# Tuning a minibinder against an SMI1/KNR4 family protein

The target is an SMI1/KNR4 family protein from Actinomycetes.

Target sequence: MNAFTRDGFVAWMERLAHLPWPMTLDAFTDLAPELGWHFTGYQYSFTADFAAGTRKVVVIDNEAGDVHTISFVLAKPSLEGVELLTELNDFFSSYVAAASETWGPPIRTVQGRNPVAAWTLPQACITEITRSEEKIHAKFLTPQGARFY

Starting minibinder: MERRRRLLEKRRRYLKELLRFTEEEQSGKMGELFDLMEDLFDFISDDEFDEDFEAIMDVFLNMFDTFPQAPSDPERQKEILYMLIHMLDRLLEQ

Predicted complex (target, then binder):
Amino acid sequence: MNAFTRDGFVAWMERLAHLPWPMTLDAFTDLAPELGWHFTGYQYSFTADFAAGTRKVVVIDNEAGDVHTISFVLAKPSLEGVELLTELNDFFSSYVAAASETWGPPIRTVQGRNPVAAWTLPQACITEITRSEEKIHAKFLTPQGARFY
Amino acid sequence: MERRRRLLEKRRRYLKELLRFTEEEQSGKMGELFDLMEDLFDFISDDEFDEDFEAIMDVFLNMFDTFPQAPSDPERQKEILYMLIHMLDRLLEQ
């Protein structure tokens, strides 16, 4: 399993939540190297050097050009053809526990085949995590994005 | 690349039609949008592999899942449609 640690997940969400939002996508692109993130040359696409490895990161803006959502994978299988749903569930539970310890009870949960949990962060940002059968995905919403939540 | 561009232009046109319908009818066609967009992207995405495009389309397809109030709120539906159209405009400009 190629995965963030629970502390790494929380630390990155805290770091993002403390950026000076609102921020245009252009301004974010200029800041990105300070995070260890790099624009790929393809619109909305960045690479990020995380402790868990280099990841594709999608950063989108709204029609005003302000960053709205930042998305990346927290956990994915490192081996083909291996059933890892139990392991993904364990990572998901660990992320929920860490987030809840840090930011309080989740503001939203969904149970079932594709569980979801979300929290309010500093500056009224939101982090949402989702576990599919294949991966755990994180979405970070800036204050601009969070108002649609 | 030419095929991808035509597909994005077709989707942008469709989203603009859906936005106009939402504004005029003040009704939720979001269920139809979700079903159609998911089917279209799944069918078409299998023809092209590009790590950047695939990652962005994943966000695009799951945009409505991020906003649980959208199915019951036409104003939120319009805001999401504006964003999706904006995203396609930016992708087509590059």
């Amino acid at each position: 399993m190629n995965a963030f640690t629970r502390d790494g997940f929380v630390a990155w969400m805290e770091r993002l939540a403390h950026l000076p939002w609102p921020m245009t996508l252009d301004a974010f692109t200029d800041l990105a190297p300070e995070l260890g993130w790099h624009f790929t040359g393809y619109q909305y696409s960045f690479t990020a050097d995380f402790a868990a490895g280099t990841r594709k990161v999608v950063v989108i803006d709204n029609e005003a050009g302000d960053v709205h959502t930042i998305s990346f994978v927290l956990a994915k299988p490192s081996l083909e053809g291996v059933e890892l749903l139990t392991e993904l569930n364990d990572f998901f539970s660990s992320y929920v526990a860490a987030a809840s310890e840090t930011w309080g009870p989740p503001i939203r949960t969904v149970q079932g085949r594709n569980p979801v949990a979300a929290w309010t962060l500093p500056q009224a940002c939101i982090t949402e995590i989702t576990r599919s059968e294949e991966k755990i995905h994180a979405k970070f919403l800036t204050p601009q994005g969070a108002r649609f939540y | 690349m030419e095929r991808r561009r035509r597909l994005l232009e077709k989707r942008r046109r469709y989203l603009k039609e859906l936005l106009r319908f939402t504004e005029e009818e003040q009704s939720g066609k979001m269920g139809e949008l979700f079903d159609l967009m998911e089917d279209l992207f799944d069918f078409i995405s299998d023809d092209e592999f590009d790590e950047d495009f695939e990652a962005i389309m994943d966000v695009f397809l799951n945009m409505f899942d991020t906003f649980p109030q959208a199915p019951s709120d036409p104003e939120r539906q319009k805001e999401i449609l504006y964003m999706l159209i904006h995203m396609l405009d930016r992708l087509l400009e590059q």

Every structure and binding change here is a computer prediction, not a measurement.

## Step 1: F67→Y and R76→Y

Should F67→Y with R76→Y count as a gain in binding?

Prediction: Yes, it gains binding, and becomes the baseline.

On binder helix 3, Y67 keeps phenylalanine's contacts with target F148 and Y149, leaves target H68, and adds a hydrogen bond to the target's G145 backbone. On helix 4, R76 only grazes target R147 and F148, whereas Y76 rests against F148. An aromatic ring plausibly suits that surface better, though either swap could drive the gain.

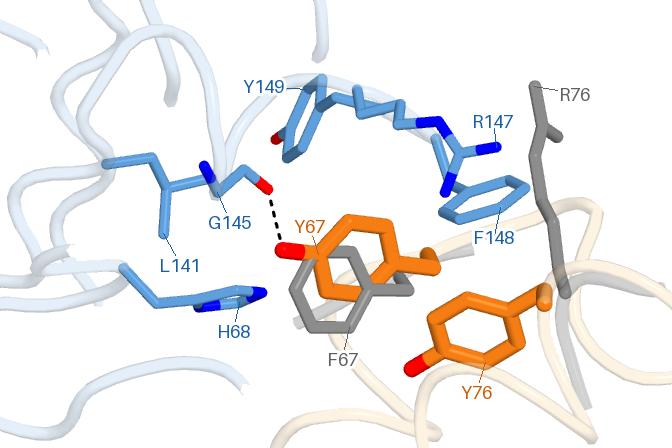
F67→Y and R76→Y near target G145, F148 and Y149, with old side chains gray, new ones orange and target residues blue. Here and below, any dashes link polar atoms that lie close in one sampled model; only those that persist from model to model count as bonds in the text.

## Step 2: D52→E and Y67→F

What should we expect from D52→E with Y67→F?

Prediction: Binding is likely weaker than the baseline's, which stays.

Binder D52, on helix 3, hydrogen-bonds to target S45 and forms a salt bridge with target K56. The longer glutamate makes neither link, suggesting that reach matters as well as charge. Binder F67 also lacks the hydroxyl that bonds to target G145.

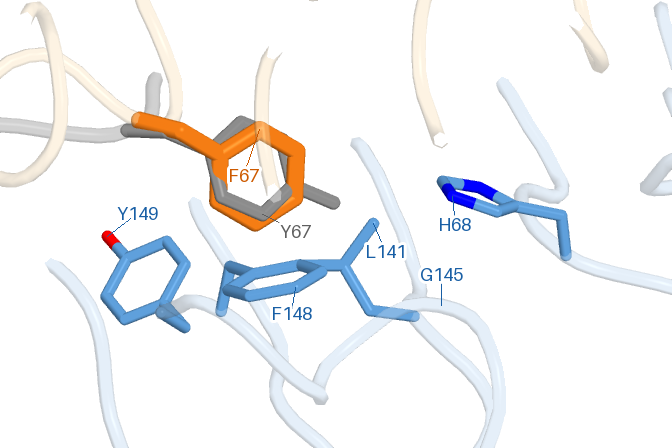
Y67→F near target L141, G145, F148 and Y149.

## Step 3: F53→M, Y67→F and Y76→K

If I introduce F53→M, Y67→F and Y76→K, does binding go down?

Prediction: Yes, it drops, so the baseline stands.

Binder M53, on helix 3, sits closer against target Y42, and binder K76 gains a hydrogen bond to the target's F148 backbone. But binder F67 lets go of target G145 and Y149. These losses may outweigh the additions.

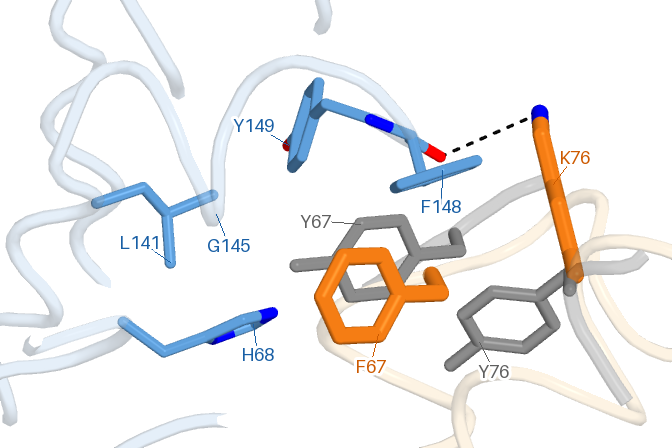
Y67→F and Y76→K near target H68, G145, F148 and Y149.

## Step 4: E79→A and L91→Y

Is E79→A with L91→Y a gain-of-binding variant?

Prediction: No, it loses a great deal of binding and is discarded.

Both positions lie on binder helix 4. Alanine removes E79's salt bridge with target R147, though it also relieves a close approach to the like-charged target E63. Binder Y91 keeps leucine's contact with target Y42 but loses Q43. The missing polar link or the added bulk could be responsible.

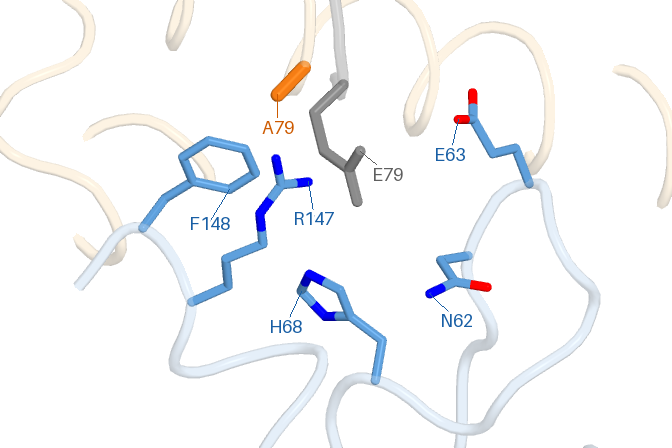
E79→A near target E63, R147 and F148.

## Step 5: F53→Y and Y67→W

How should F53→Y with Y67→W compare with the baseline?

Prediction: Binding is likely comparable, and the baseline is kept.

Binder position 53 only brushes target Y42 with either ring. Binder W67 has no lasting target contact, giving up G145, F148 and Y149. Y67's contacts therefore seem dispensable here, perhaps because binder E51, D52 and I56 pick up others.

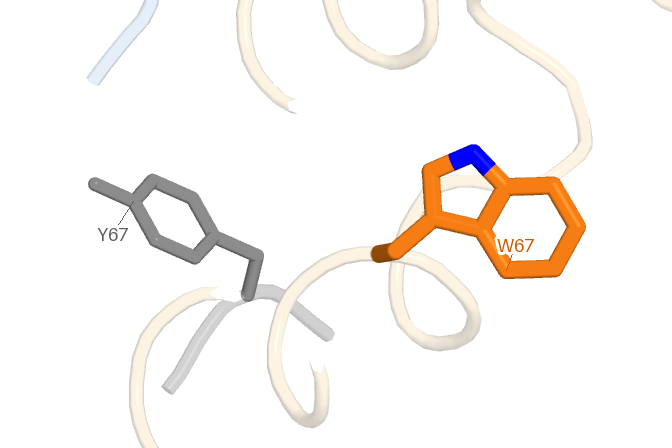
Y67→W, with the old binder laid onto the new pose and no target residue close enough to draw.

## Step 6: I56→T and N62→Q

Do I56→T and N62→Q lower binding?

Prediction: Yes, it falls, and neither swap is kept.

Binder I56, on helix 3, lies against target Y42 and Y44. The smaller, more polar threonine keeps only Y44. Binder position 62 skims the target both before and after, so reduced hydrophobic cover of the tyrosines is the likelier cause.

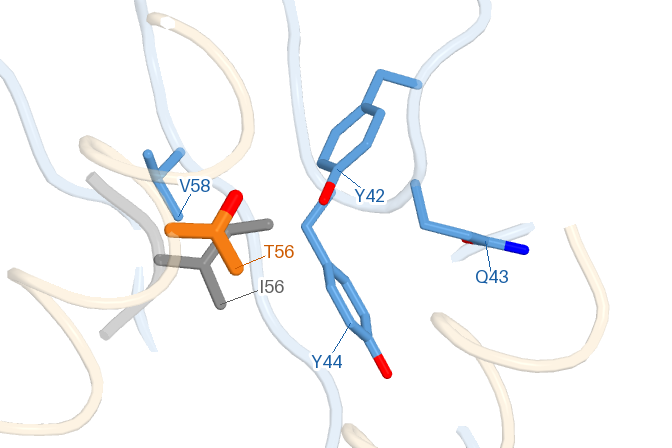
I56→T near target Y42, Y44 and V58.

## Step 7: A55→K and V59→I

Does A55→K with V59→I gain binding?

Prediction: No, it loses heavily, leaving the baseline in place.

On binder helix 3, A55 hardly reaches target K56 and V58, while K55 presses against K56, bringing positive charges together. Binder I59 keeps valine's contacts with target V58 and I60 and adds S71. Repulsion or crowding may cost more than the extra contact earns.

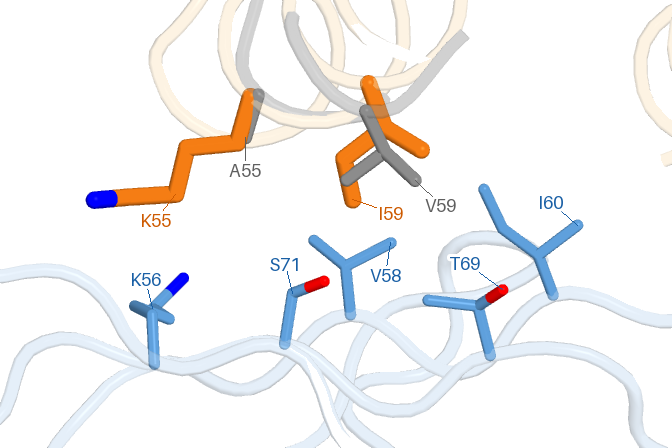
A55→K and V59→I near target K56, V58, I60 and S71.

## Step 8: D73→E, E75→D and Q94→E

What is the expected outcome of D73→E, E75→D and Q94→E?

Prediction: Binding is likely much weaker, so the baseline remains.

Q94, the binder's last residue, touches target Y42 and Q43 and hydrogen-bonds to the Q43 backbone. Glutamate lacks the amide's hydrogen-bond donor and keeps none of this. Binder loop position 73 loses only a faint touch on target F148, and D75 on helix 4 stays against that ring, making Q94→E the main suspect.

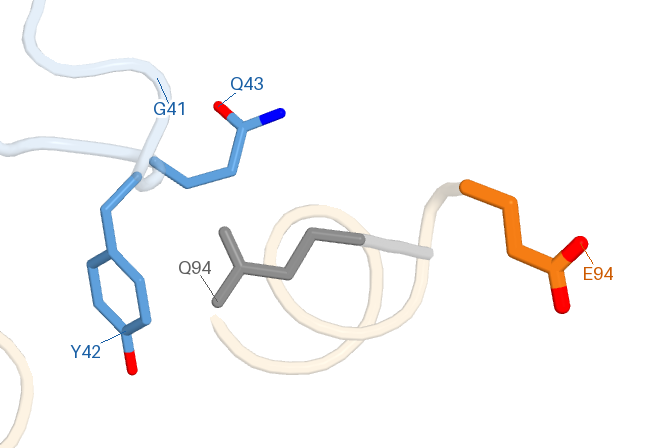
Q94→E near target G41, Y42 and Q43.

## Step 9: F60→L and Y76→F

If I make F60→L and Y76→F, does binding suffer?

Prediction: Yes, it drops sharply, and the baseline holds.

Binder F60, on helix 3, leans on target I60, which the smaller leucine scarcely reaches. Binder F76 still meets target F148, while binder Y67 loses target Y149. Looser packing may contribute, but the contacts do not fully explain so large a fall.

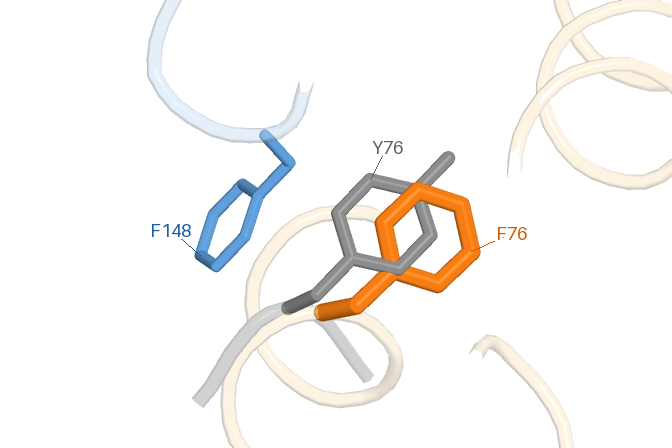
Y76→F beside target F148.

## Step 10: I56→M and H86→D

Should I56→M with H86→D be considered a gain?

Prediction: No, it loses much binding and is set aside.

The variant has no reliable modelled placement, so only the old contacts can guide us. Binder I56 covers target Y42 and Y44. Binder H86, on helix 4, nestles against target D61, N62 and E63, hydrogen-bonding to D61 and the N62 backbone. Aspartate would plausibly be repelled by that acidic patch.

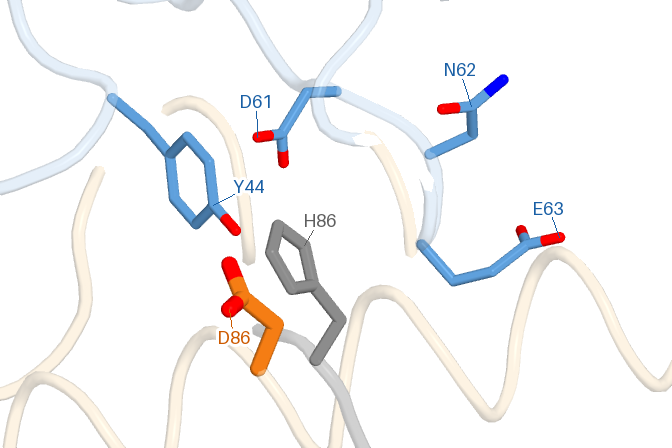
H86→D near target D61, N62 and E63, with the variant laid onto the earlier design's pose.

## Step 11: P68→F and M83→V

Where should P68→F with M83→V land relative to the baseline?

Prediction: Binding is likely improved, and this becomes the new baseline.

Binder P68, on helix 3, grazes target R108, while F68 has no persistent contact. On helix 4, V83 keeps methionine's contact with target H68 but loses target N62. Elsewhere, binder D52, A55 and I56 gain contacts as V59 and F60 lose some. The benefit may be indirect, since neither new side chain explains it.

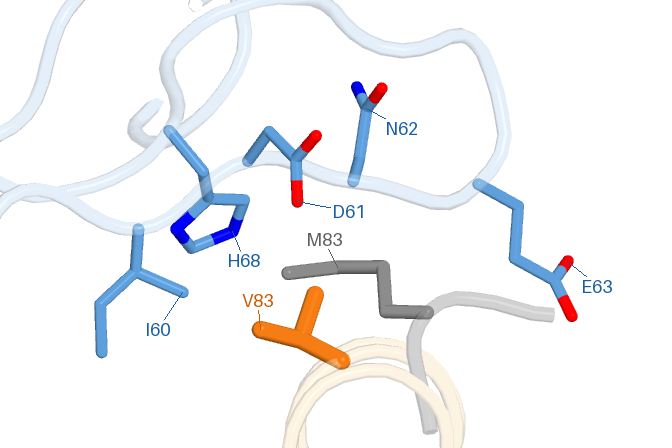
M83→V near target I60, N62 and H68.

## Step 12: N62→D and R90→K

Does binding go down with N62→D and R90→K?

Prediction: No, it holds steady, and the baseline is unchanged.

Binder D62 turns asparagine's hydrogen bond with target K139 into a salt bridge. On binder helix 4, K90 lies against target Q43 and Y44 just as arginine does. Both swaps preserve existing partners, which fits the neutral result.

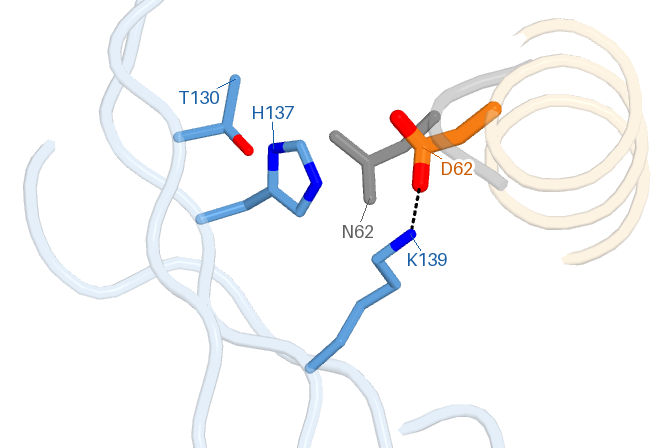
N62→D near target H137 and K139.

## Step 13: F53→Y and M87→E

Is F53→Y with M87→E a gain in binding?

Prediction: No, it loses badly and is not carried forward.

Binder M87, on helix 4, covers target Y44 and I60. Glutamate loses Y44 and, despite a hydrogen bond to the target's D61 backbone, puts its charge beside that acidic residue. Binder Y53 keeps target Y42 and was tolerated in step 5, so M87→E is the likelier cause.

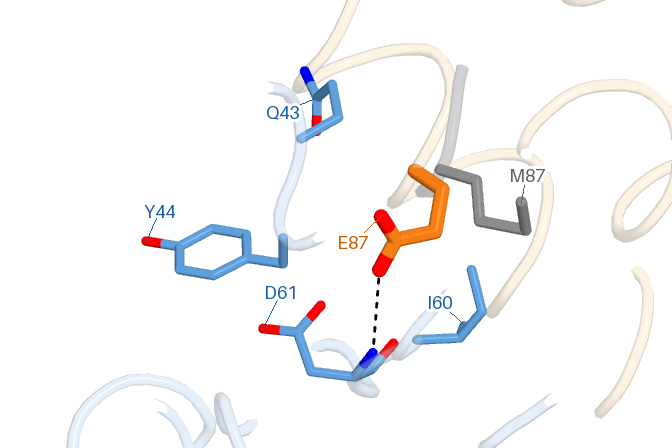
M87→E near target Y44, I60 and D61.

## Step 14: V59→A and Q69→D

What do we expect of V59→A with Q69→D?

Prediction: Binding is likely similar, so the baseline stays.

On binder helix 3, A59 keeps valine's contact with target V58 but loses S71. Binder D69 turns glutamine's glancing touch on target R108 into a salt bridge. The effects may cancel, or both may be small.

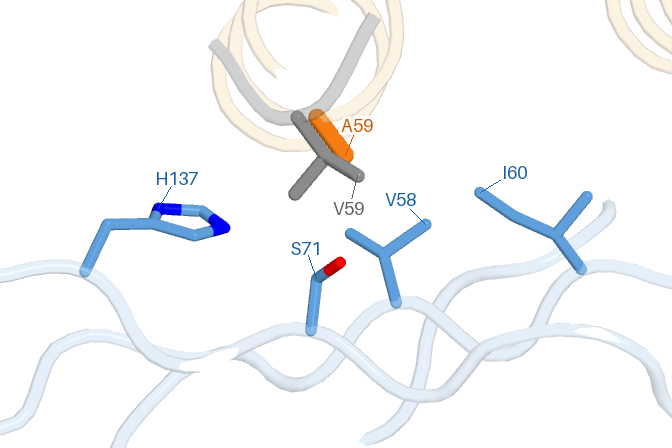
V59→A near target V58, I60 and S71.

## Step 15: E51→K, D52→A and Y76→K

If I add E51→K, D52→A and Y76→K, does binding fall?

Prediction: Yes, steeply, and the baseline is retained.

Binder A52 loses aspartate's links to target S45 and K56. Next door, binder K51 bonds to target K56 through its own backbone, but replaces an acid with a positive charge. Binder K76 trades target Y149 for a bond to the F148 backbone. Losing both acids beside target K56 is a plausible explanation.

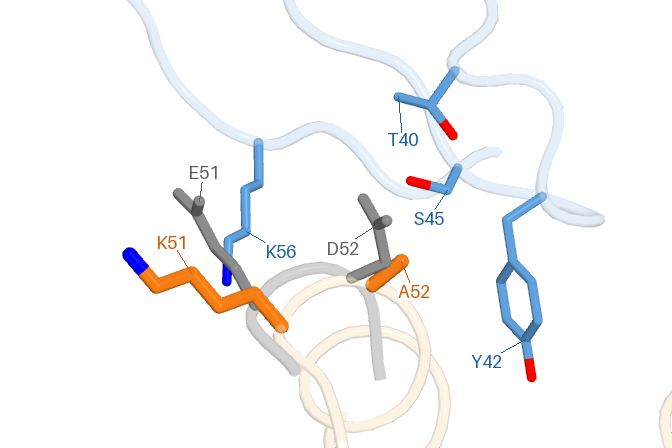
E51→K and D52→A near target Y42, S45 and K56.

## Step 16: R4→L, Y76→L and E79→Q

Do R4→L, Y76→L and E79→Q make a gain-of-binding variant?

Prediction: Yes, it gains binding and takes over as the baseline.

On binder helix 1, L4 gives up arginine's hydrogen bond to target Y42. Binder L76 keeps target F148 but leaves Y149. Binder Q79 stays on target F148, loses its bond to target H68, and holds R147 by a hydrogen bond instead of a salt bridge.

The binder also shifts: its A55 and I56 gain target V58 and I60 respectively, and its D58 pairs with target K139. This reseating may explain the gain, but no single swap can take credit.

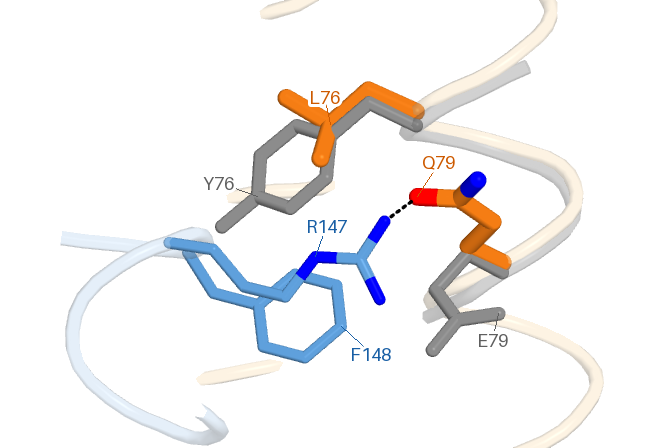
Y76→L and E79→Q near target R147 and F148, with the old binder laid onto the new pose.

## Step 17: D52→S, I80→V and R90→K

How should D52→S, I80→V and R90→K fare?

Prediction: Binding is likely far weaker, so the baseline stands.

Binder S52 still bonds to target S45 but cannot form the K56 salt bridge. On helix 4, V80 keeps isoleucine's contact with target F148. Binder K90 loses arginine's hydrogen bonds to target Q43 and salt bridge with D61. Lysine was tolerated in step 12, when R90 lacked those links, so it may cost more in this pose.

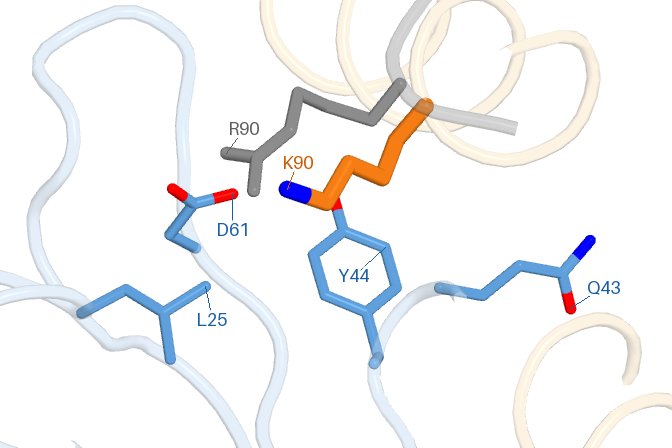
R90→K near target Q43, Y44 and D61.

## Step 18: D52→E, F53→A and R90→G

Does binding go down with D52→E, F53→A and R90→G?

Prediction: Yes, it drops a long way, and the baseline stays.

Binder E52 bonds to target S45 and touches K56 and V58, but again misses the salt bridge. Binder A53 loses only a light touch on target Y42. Binder G90 abandons arginine's polar links to target Q43 and D61, and glycine may also loosen the helix.

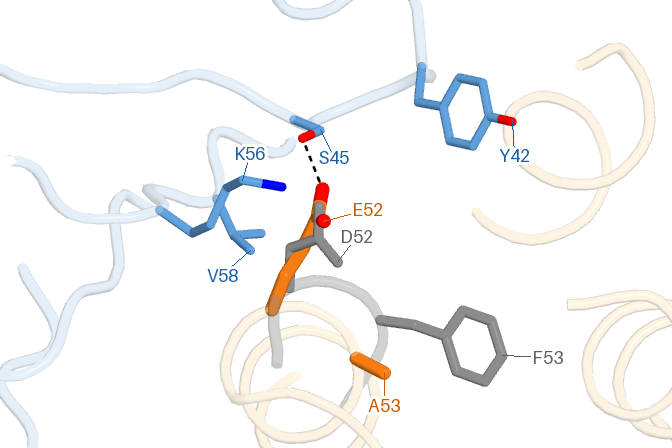
D52→E and F53→A near target Y42, S45, K56 and V58.

## The resulting design

The best design comes from step 16 and carries R4→L, F67→Y, P68→F, R76→L, E79→Q and M83→V. It is predicted to bind far better than the start, with a confidently modelled interface.

Final sequence: MERLRRLLEKRRRYLKELLRFTEEEQSGKMGELFDLMEDLFDFISDDEFDEDFEAIMDVFLNMFDTYFQAPSDPELQKQILYVLIHMLDRLLEQ

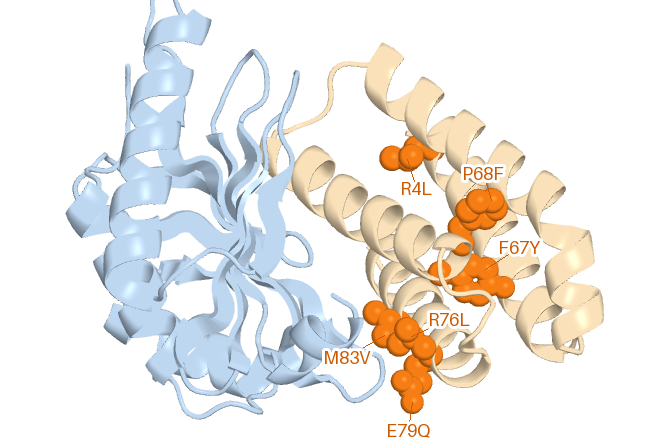
The final complex, with the target pale blue, the binder pale orange and side chains that differ from the start as orange spheres.

## What this target wants

Binder helices 3 and 4 carry the interface. Because swaps always come in groups, each preference is an inference.

The predictions favor a short acid at binder position 52, reaching target S45 and K56. Every variant replacing D52 loses the salt bridge and fares worse. They also favor keeping binder H86 against target D61, N62 and E63, R90 linked to target Q43 and D61, and Q94 beside target Y42 and Q43.

Between these polar anchors, they favor hydrophobic side chains at binder 56, 59 and 87, covering target Y44, V58 and I60, with position 59 kept small. Target F148 suits nonpolar neighbors such as binder M63, L76, I80 and V83, while a polar side chain at binder 79 engages target R147 without needing a charge.

The predictions disfavor lysine at binder 51 or 55 near target K56, acids at binder 86 or 87 near target D61, and glutamate at binder 94. Extra contacts alone do not reliably improve predicted binding, and how the whole binder sits seems to matter too.